The site on this FlgN family protein from Lachnoclostridium posed a problem of mixed chemistry: a binder had to cover aliphatic and aromatic side chains spread across neighboring helices while also satisfying the charged residues among them. The starting point was a helical minibinder of 87 residues. All structures here were predicted, and computation, not measurement, decided whether a swap helped binding, hurt it or left it alone.

Target sequence: MEKNETIKTYLCALIISLEKKEQVLIKLISITKKQKIALEAQPPNLEEFKLEVSNKEVLIKEINELDIQFESLFHKVKAYVPDVATDYALEIKKMQEMVPRVVELGVTLRGLEQQNKMKLELISTTRAKEVVNVKKSSKSVAECYRAIHNLKDNKTWLDQKK

Starting binder: MFLEKLREIRELFREGREAGDEELKREAYELFEELFKRADPMARYAYELIIALTAGDDGEEFEEKLERMFEVAEKHEEEFDEILEED

Computed backbone of the complex, before any changes:
């Protein structure tokens, strides 16, 4: 019973992390769409594009922190999993509904960022000096978002499944 | 192609279910987790945890997860294929 209460507490924390990530991704998508509109303007509005970069950096740092926290919580739950029964049906169902949404939001954002990167590269053939500064800022934000959290070897728990 | 890898996972899992072959089912789970660790760090851990918490099922929930991910991958095929190429 106490072990079940601890596991449910960790599962609820994992679900909260997923909810937070979903909300941050929705905000990032909204901002990235504003940037897309700025780049599609005639002439391209690089000042409007730049205004959003710092807002995106804050949100991307939040995602990276959520990913790190999620991994930490996952490893705590993983230590108990071999003892686990079917008592977690509600938590499992909640995560099953949320994970596809978070994945889809992430790839949606990735697609928008790639479109903006390609548009900036096109613009660079005519305004190289100013565009280089904007591309550096945008690339830094995109790289922070793509921070693949710790692929520190998960072989031990994969081997456990063998 | 991301979708092709998902199809291979689904066929492997179905083969394991029909044959009662736990090694094939486990291999399908591992391939699924490997595939999604590239897409999203939380998704990778969440799916592993879901699979571990439903161990002992006949695998119906895993097939539901696959079908939901097929829907997402079909909608975003180009982005998912790019994820496979980014190492």
């Amino acid at each position: 019973m106490e072990k079940n209460e601890t596991i449910k507490t960790y599962l609820c924390a994992l679900i909260i992390s997923l909810e937070k990530k979903e909300q941050v991704l929705i905000k990032l998508i909204s901002i990235t769409k504003k940037q897309k509109i700025a780049l599609e303007a005639q002439p391209p509005n690089l000042e409007e594009f730049k205004l959003e970069v710092s807002n995106k950096e804050v949100l991307i740092k939040e995602i990276n922190e959520l990913d790190i926290q999620f991994e930490s919580l996952f490893h705590k739950v993983k230590a108990y999993v071999p003892d686990v029964a079917t008592d977690y049906a509600l938590e499992i169902k909640k995560m099953q509904e949320m994970v596809p949404r978070v994945v889809e939001l992430g790839v949606t954002l990735r697609g928008l960022e790639q479109q903006n990167k390609m548009k900036l590269e096109l613009i660079s053939t005519t305004r190289a000096k100013e565009v280089v500064n904007v591309k550096k800022s945008s690339k830094s934000v995109a790289e922070c978002y793509r921070a693949i959290h710790n692929l520190k070897d998960n072989k031990t728990w994969l081997d456990q499944k063998k | 192609m991301f979708l092709e890898k998902l199809r291979e996972i689904r066929e492997l899992f179905r083969e394991g279910r029909e044959a009662g072959d736990e090694e094939l089912k486990r291999e399908a789970y591992e391939l699924f987790e490997e595939l999604f660790k590239r897409a999203d760090p939380m998704a990778r851990y969440a799916y592993e945890l879901i699979i571990a918490l439903t161990a002992g099922d006949d695998g119906e929930e895993f097939e539901e997860k696959l079908e939901r991910m097929f829907e997402v991958a079909e909608k975003h095929e180009e982005e998912f294929d790019e994820i496979l190429e980014e190492d």

The first mutant put glutamine in place of the binder's Met69 and isoleucine in place of Val72, both on helix 4. It scored above the start and became the baseline. Gln69 only grazed target Pro100 and Val103, where methionine had packed, but Ile72 reached Pro100 while staying against Glu104. Binder Phe36 and Arg68 also settled onto this patch, so the wider coverage may have outweighed the loss.

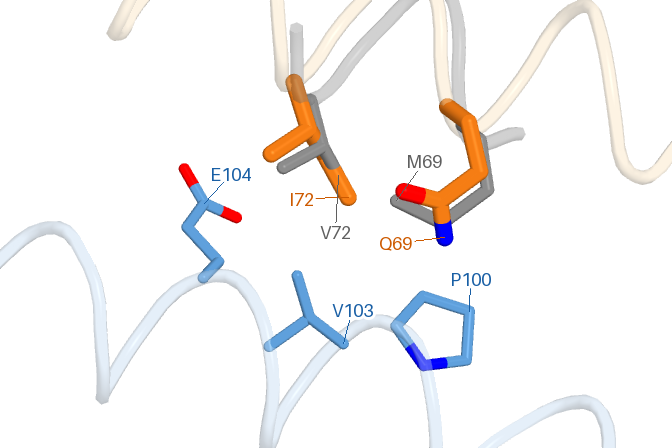
Isoleucine in place of Val72 and glutamine in place of Met69 near target Pro100, Val103 and Glu104, with old side chains gray, new ones orange and target residues blue. In every panel, a dashed line is a polar contact in that particular model; the discussion ignores those that don't recur across predictions.

Leucine in place of His76, in the loop after helix 4, with aspartate in place of Glu82 on helix 5, scored far below the baseline. No reliable pose emerged. His76 had hydrogen-bonded to target Glu104 and rested against Val107 and Thr108, whereas Glu82 had hardly met the target. Leucine's inability to make that bond was one plausible cause.

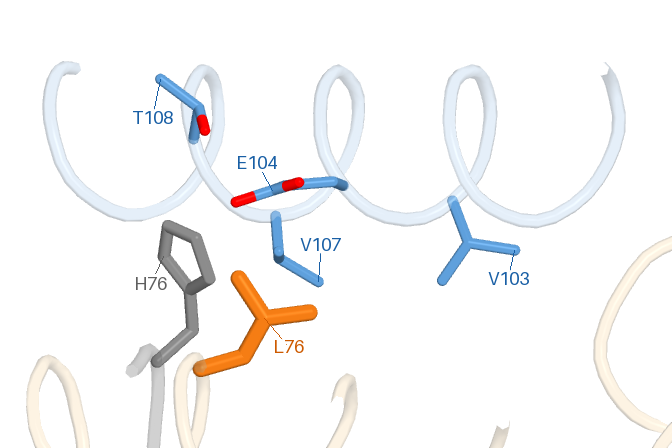
Leucine in place of His76, superimposed on the earlier pose, near target Glu104, Val107 and Thr108.

Methionine in place of Phe36 on helix 2, together with lysine in place of Arg68 on helix 4, was computed to be favorable, and both were kept. Met36 still lay against target Val103, and Lys68 against target Pro100. Binder Ile50 picked up target Ile92, while binder Leu53 left target Leu11 and Tyr88. These shifts offered no clear explanation.

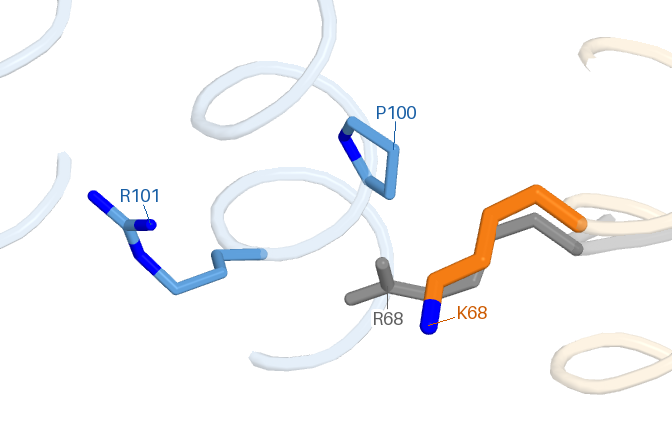
Lysine in place of Arg68, beside target Pro100 and Arg101.

On helix 3, valine in place of Ala43 and methionine in place of Ala46 scored far below the baseline. Ala43 had only brushed target Val99 and Val103; valine pressed on both and on Val102. Ala46 had touched target Phe70, and methionine extended to Leu14, Ile15, Leu18, Met95 and Val99 as well. Despite the added hydrophobic contact, the helix probably sat too close to the target to carry this bulk comfortably.

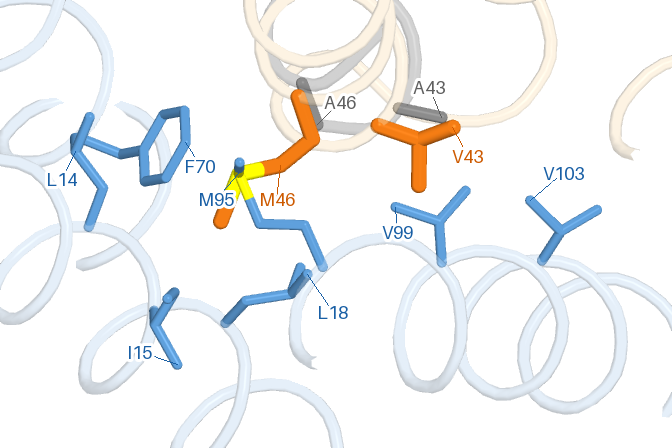
Methionine in place of Ala46 and valine in place of Ala43, among target Leu14, Leu18, Phe70, Met95 and Val99.

The next mutant combined arginine in place of Met42, early in helix 3, with leucine in place of His76. It was computed to be strongly unfavorable and could not be placed with confidence. Met42 had nestled among target Ser17, Leu18, Lys21, Leu66 and Phe70. A positive charge would be expected to suit this largely greasy, lysine-edged pocket poorly, though losing the histidine might alone have explained the result.

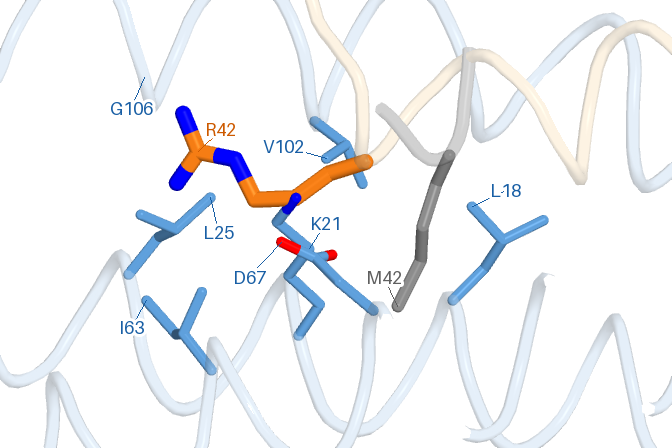
Arginine in place of Met42, superimposed on the earlier pose, near target Leu18, Lys21 and Asp67.

With arginine in place of Lys75 at the end of helix 4 and tryptophan in place of His76, the binder scored far below the baseline. Yet Arg75 preserved the salt bridge to target Glu104, and Trp76 kept both the hydrogen bond to it and the packing on target Val107. The contacts did not account for the drop; the larger side chains may have strained the loop.

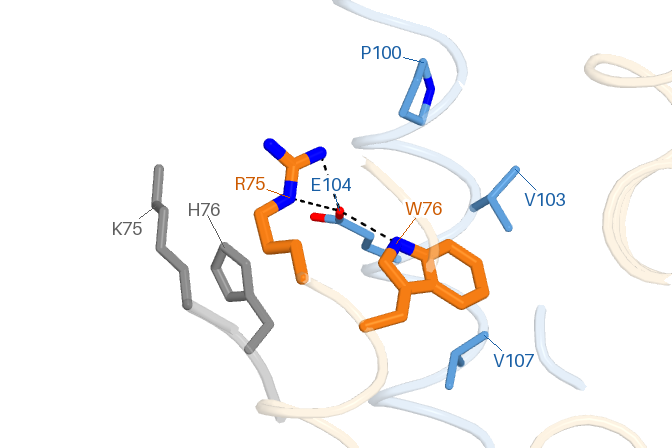
Tryptophan in place of His76 and arginine in place of Lys75 near target Glu104 and Val107, with the old binder superimposed on the new pose.

Tryptophan in place of Met42, paired with lysine in place of Tyr45 a turn along helix 3, was computed to be highly unfavorable. Trp42 gained target Asp67 but lost Ser17 and Leu66. Lys45 traded tyrosine's hydrogen bond to target Glu71 for a salt bridge and held Phe74, but gave up Phe70. The new charge pair apparently could not offset poorer packing at one or both positions.

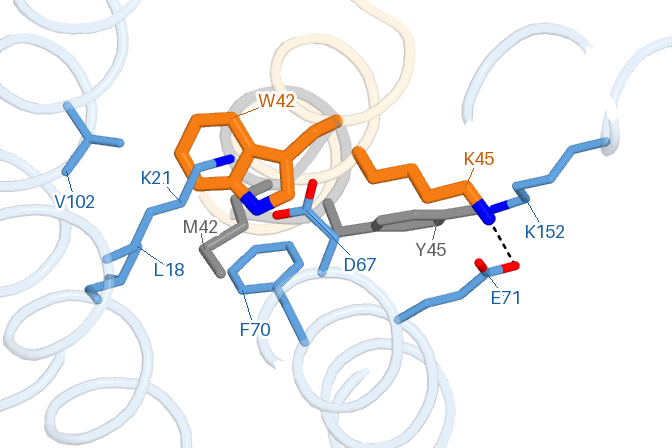
Tryptophan in place of Met42 and lysine in place of Tyr45, facing target Leu18, Lys21, Asp67, Phe70 and Glu71.

Restoring methionine in place of Gln69, with glutamate in place of Ile83 on helix 5, scored about level with the baseline and was not adopted. Met69 regained target Pro100 and Val103. Glu83 lost isoleucine's hold on target Arg110 without forming a lasting salt bridge, and the bridge from binder Glu86 to that arginine disappeared. Gain and loss may have cancelled, or neither mattered much.

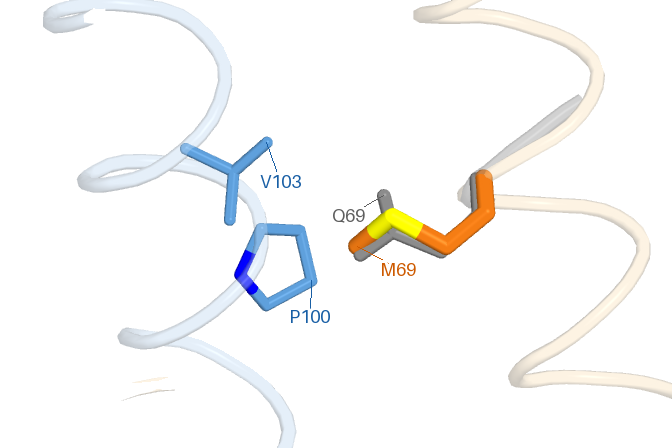
Methionine in place of Gln69 by target Pro100 and Val103, with the old binder superimposed on the new pose.

Isoleucine in place of Met42 and alanine in place of Glu79 on helix 5 scored below the baseline. Ile42 touched target Asp67 and Phe70 but no longer Ser17, Leu18, Lys21 or Leu66, suggesting that a short, branched chain underfilled the pocket. Ala79 also surrendered most of glutamate's contact with target Val107 and Gly111, so either swap could have been responsible.

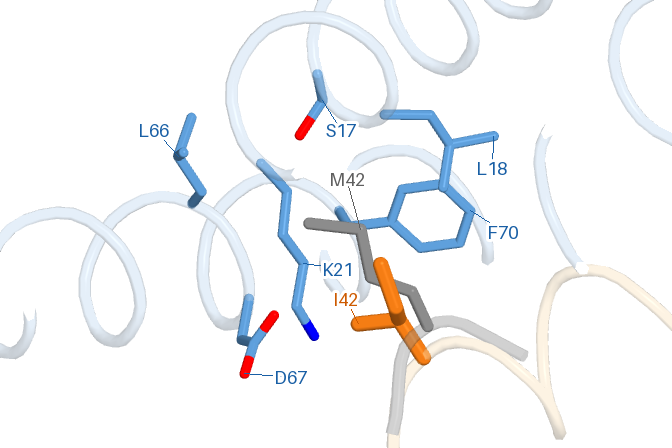
Isoleucine in place of Met42, with target Ser17, Leu18, Lys21, Leu66, Asp67 and Phe70.

A mutant carrying isoleucine in place of Asp40, in the loop before helix 3, and phenylalanine in place of Met42 scored far below the baseline. Its pose was too uncertain to interpret. Asp40 had formed a salt bridge with target Lys21, albeit near the like charge of Asp67. Losing that bridge, or fitting a rigid ring into methionine's pocket, may have unsettled this end of the interface.

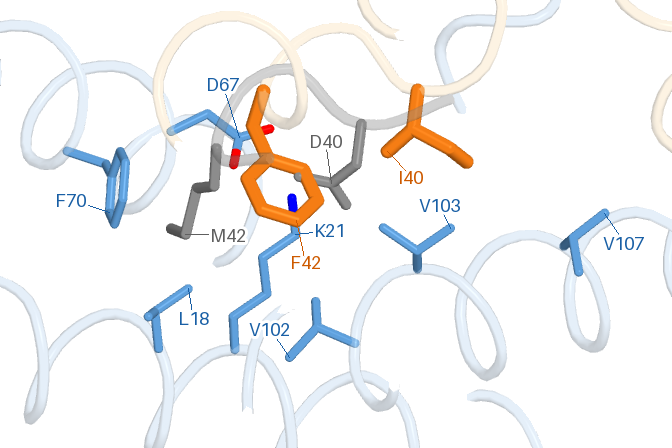
Phenylalanine in place of Met42 and isoleucine in place of Asp40, near target Leu18, Lys21, Asp67 and Phe70.

Histidine in place of both Ile50, on helix 3, and Lys75 was computed to be unfavorable. His50 kept target Ile92 and Gln96 but lost Met95, and His75 had no stable partner where lysine had paired with target Glu104. Being polar yet mostly uncharged, histidine was probably a poor substitute for a hydrocarbon chain, a cation, or both.

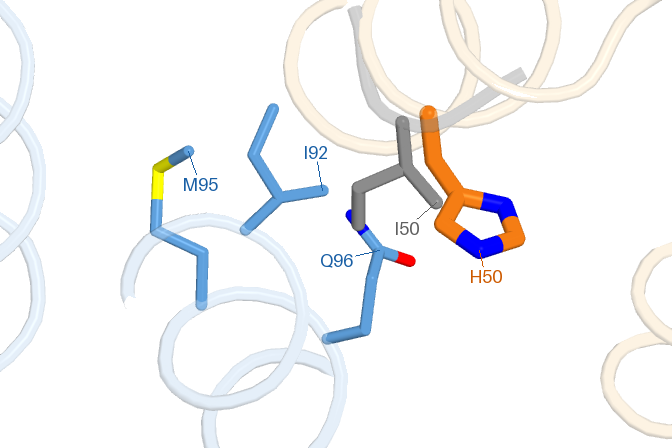
Histidine in place of Ile50, beside target Ile92, Met95 and Gln96.

Phenylalanine in place of both Tyr47 and Leu53 on helix 3 was computed to be roughly neutral, so the baseline stood. Phe47 lay on target Val99 as tyrosine had, suggesting that the hydroxyl was dispensable. Phe53 added target Tyr88 to leucine's contacts with Val81 and Ile92, without evident benefit.

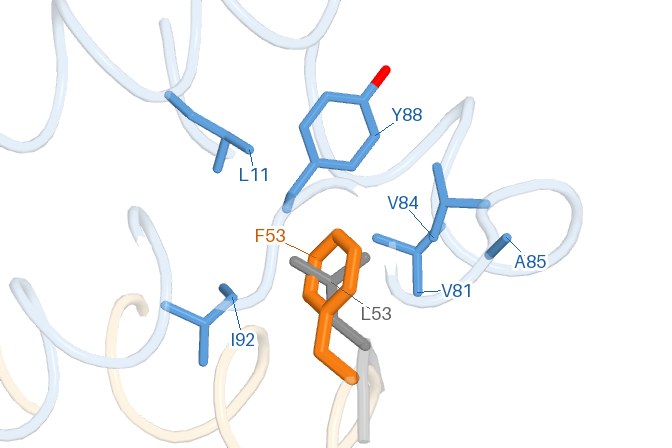
Phenylalanine in place of Leu53, among target Val81, Tyr88 and Ile92.

Aspartate in place of Glu48 and leucine in place of Ile50, both on helix 3, scored above the baseline and were carried forward. Asp48 retained the salt bridge to target Lys78 and the packing on Phe74, while Leu50 still met target Ile92, Met95 and Gln96. Binder Lys65 stopped packing against that glutamine, though it was hydrogen-bonded to it. With the swapped residues' partners unchanged, a subtly better fit was only a guess.

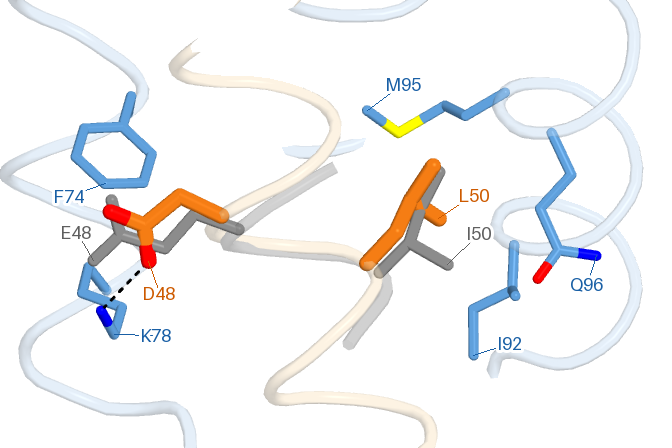
Leucine in place of Ile50 and aspartate in place of Glu48, with target Phe74, Lys78, Ile92, Met95 and Gln96.

Glutamate in place of Leu50, along with methionine in place of Ile72, scored far below this baseline. Glu50 kept only target Gln96, abandoning Ile92 and Met95, as might be expected of a carboxylate facing nonpolar groups. Met72 added target Val103, but binder Lys68 came off target Pro100 and binder Ala46 off target Phe70. The charge was the likelier culprit, although it was not tested alone.

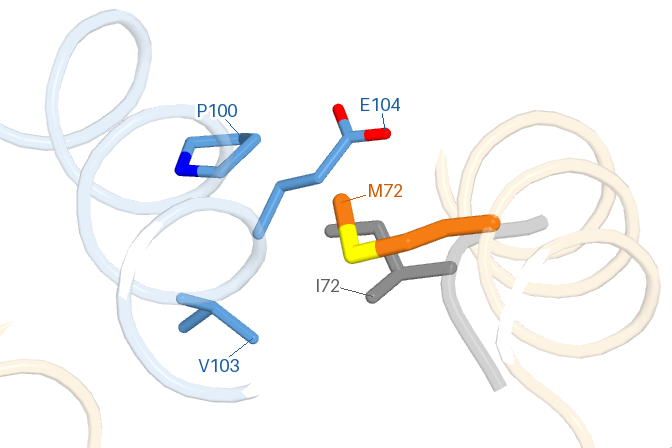
Methionine in place of Ile72, against target Pro100, Val103 and Glu104.

Going back to isoleucine in place of Leu50 and valine in place of Ile72 was computed to be unfavorable. Ile50 had the same partners as leucine, but Val72 fell short of target Pro100, and binder Lys65 exchanged its hydrogen bond to target Gln96 for simple packing. This supported Leu50 and Ile72 as a pair without separating their contributions.

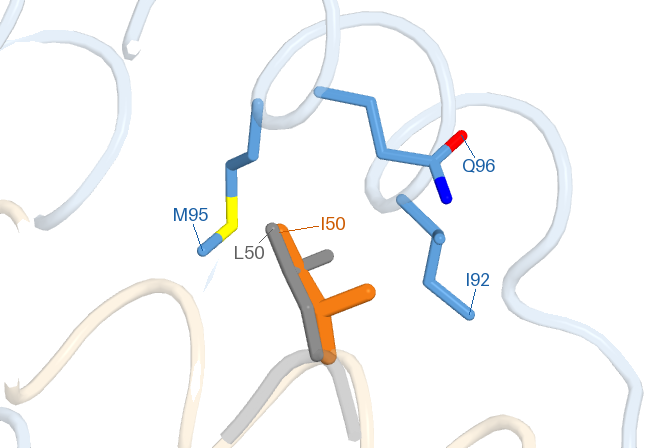
Isoleucine in place of Leu50, next to target Ile92, Met95 and Gln96.

The best design was therefore the mutant that introduced Asp48 and Leu50 on top of Met36, Lys68, Gln69 and Ile72. It scored far above the start, with a confidently predicted interface.

Final binder: MFLEKLREIRELFREGREAGDEELKREAYELFEELMKRADPMARYAYDLLIALTAGDDGEEFEEKLEKQFEIAEKHEEEFDEILEED

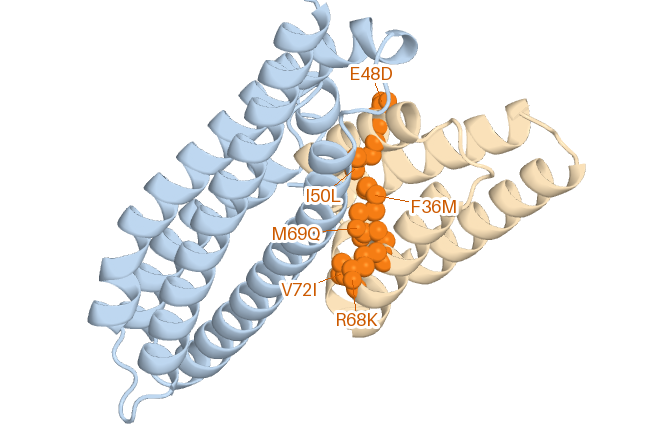
The final complex, with the target pale blue, the binder pale orange and side chains that differ from the start shown as orange spheres.

Because the swaps came in pairs, preferences at single positions remained inferences. The predictions favored a closely fitted, largely nonpolar helix 3: flexible Met42 in the pocket by target Leu18 and Phe70, aromatic Tyr45 over target Phe70 and Phe74, small residues at 43 and 46, and aliphatic Leu50 against target Ile92 and Met95. Binder positions 47 and 53 tolerated phenylalanine, while Met36, Lys68 and Ile72 covered the patch around target Pro100 and Val103.

Around that core, the predictions favored acids at binder positions 40 and 48 for target Lys21 and Lys78, and the binder's Lys75 and His76 for target Glu104. They argued against replacing Met42 or His76, enlarging both alanines, or putting a polar or charged group at position 50, and extra contact alone was no guarantee of better predicted binding.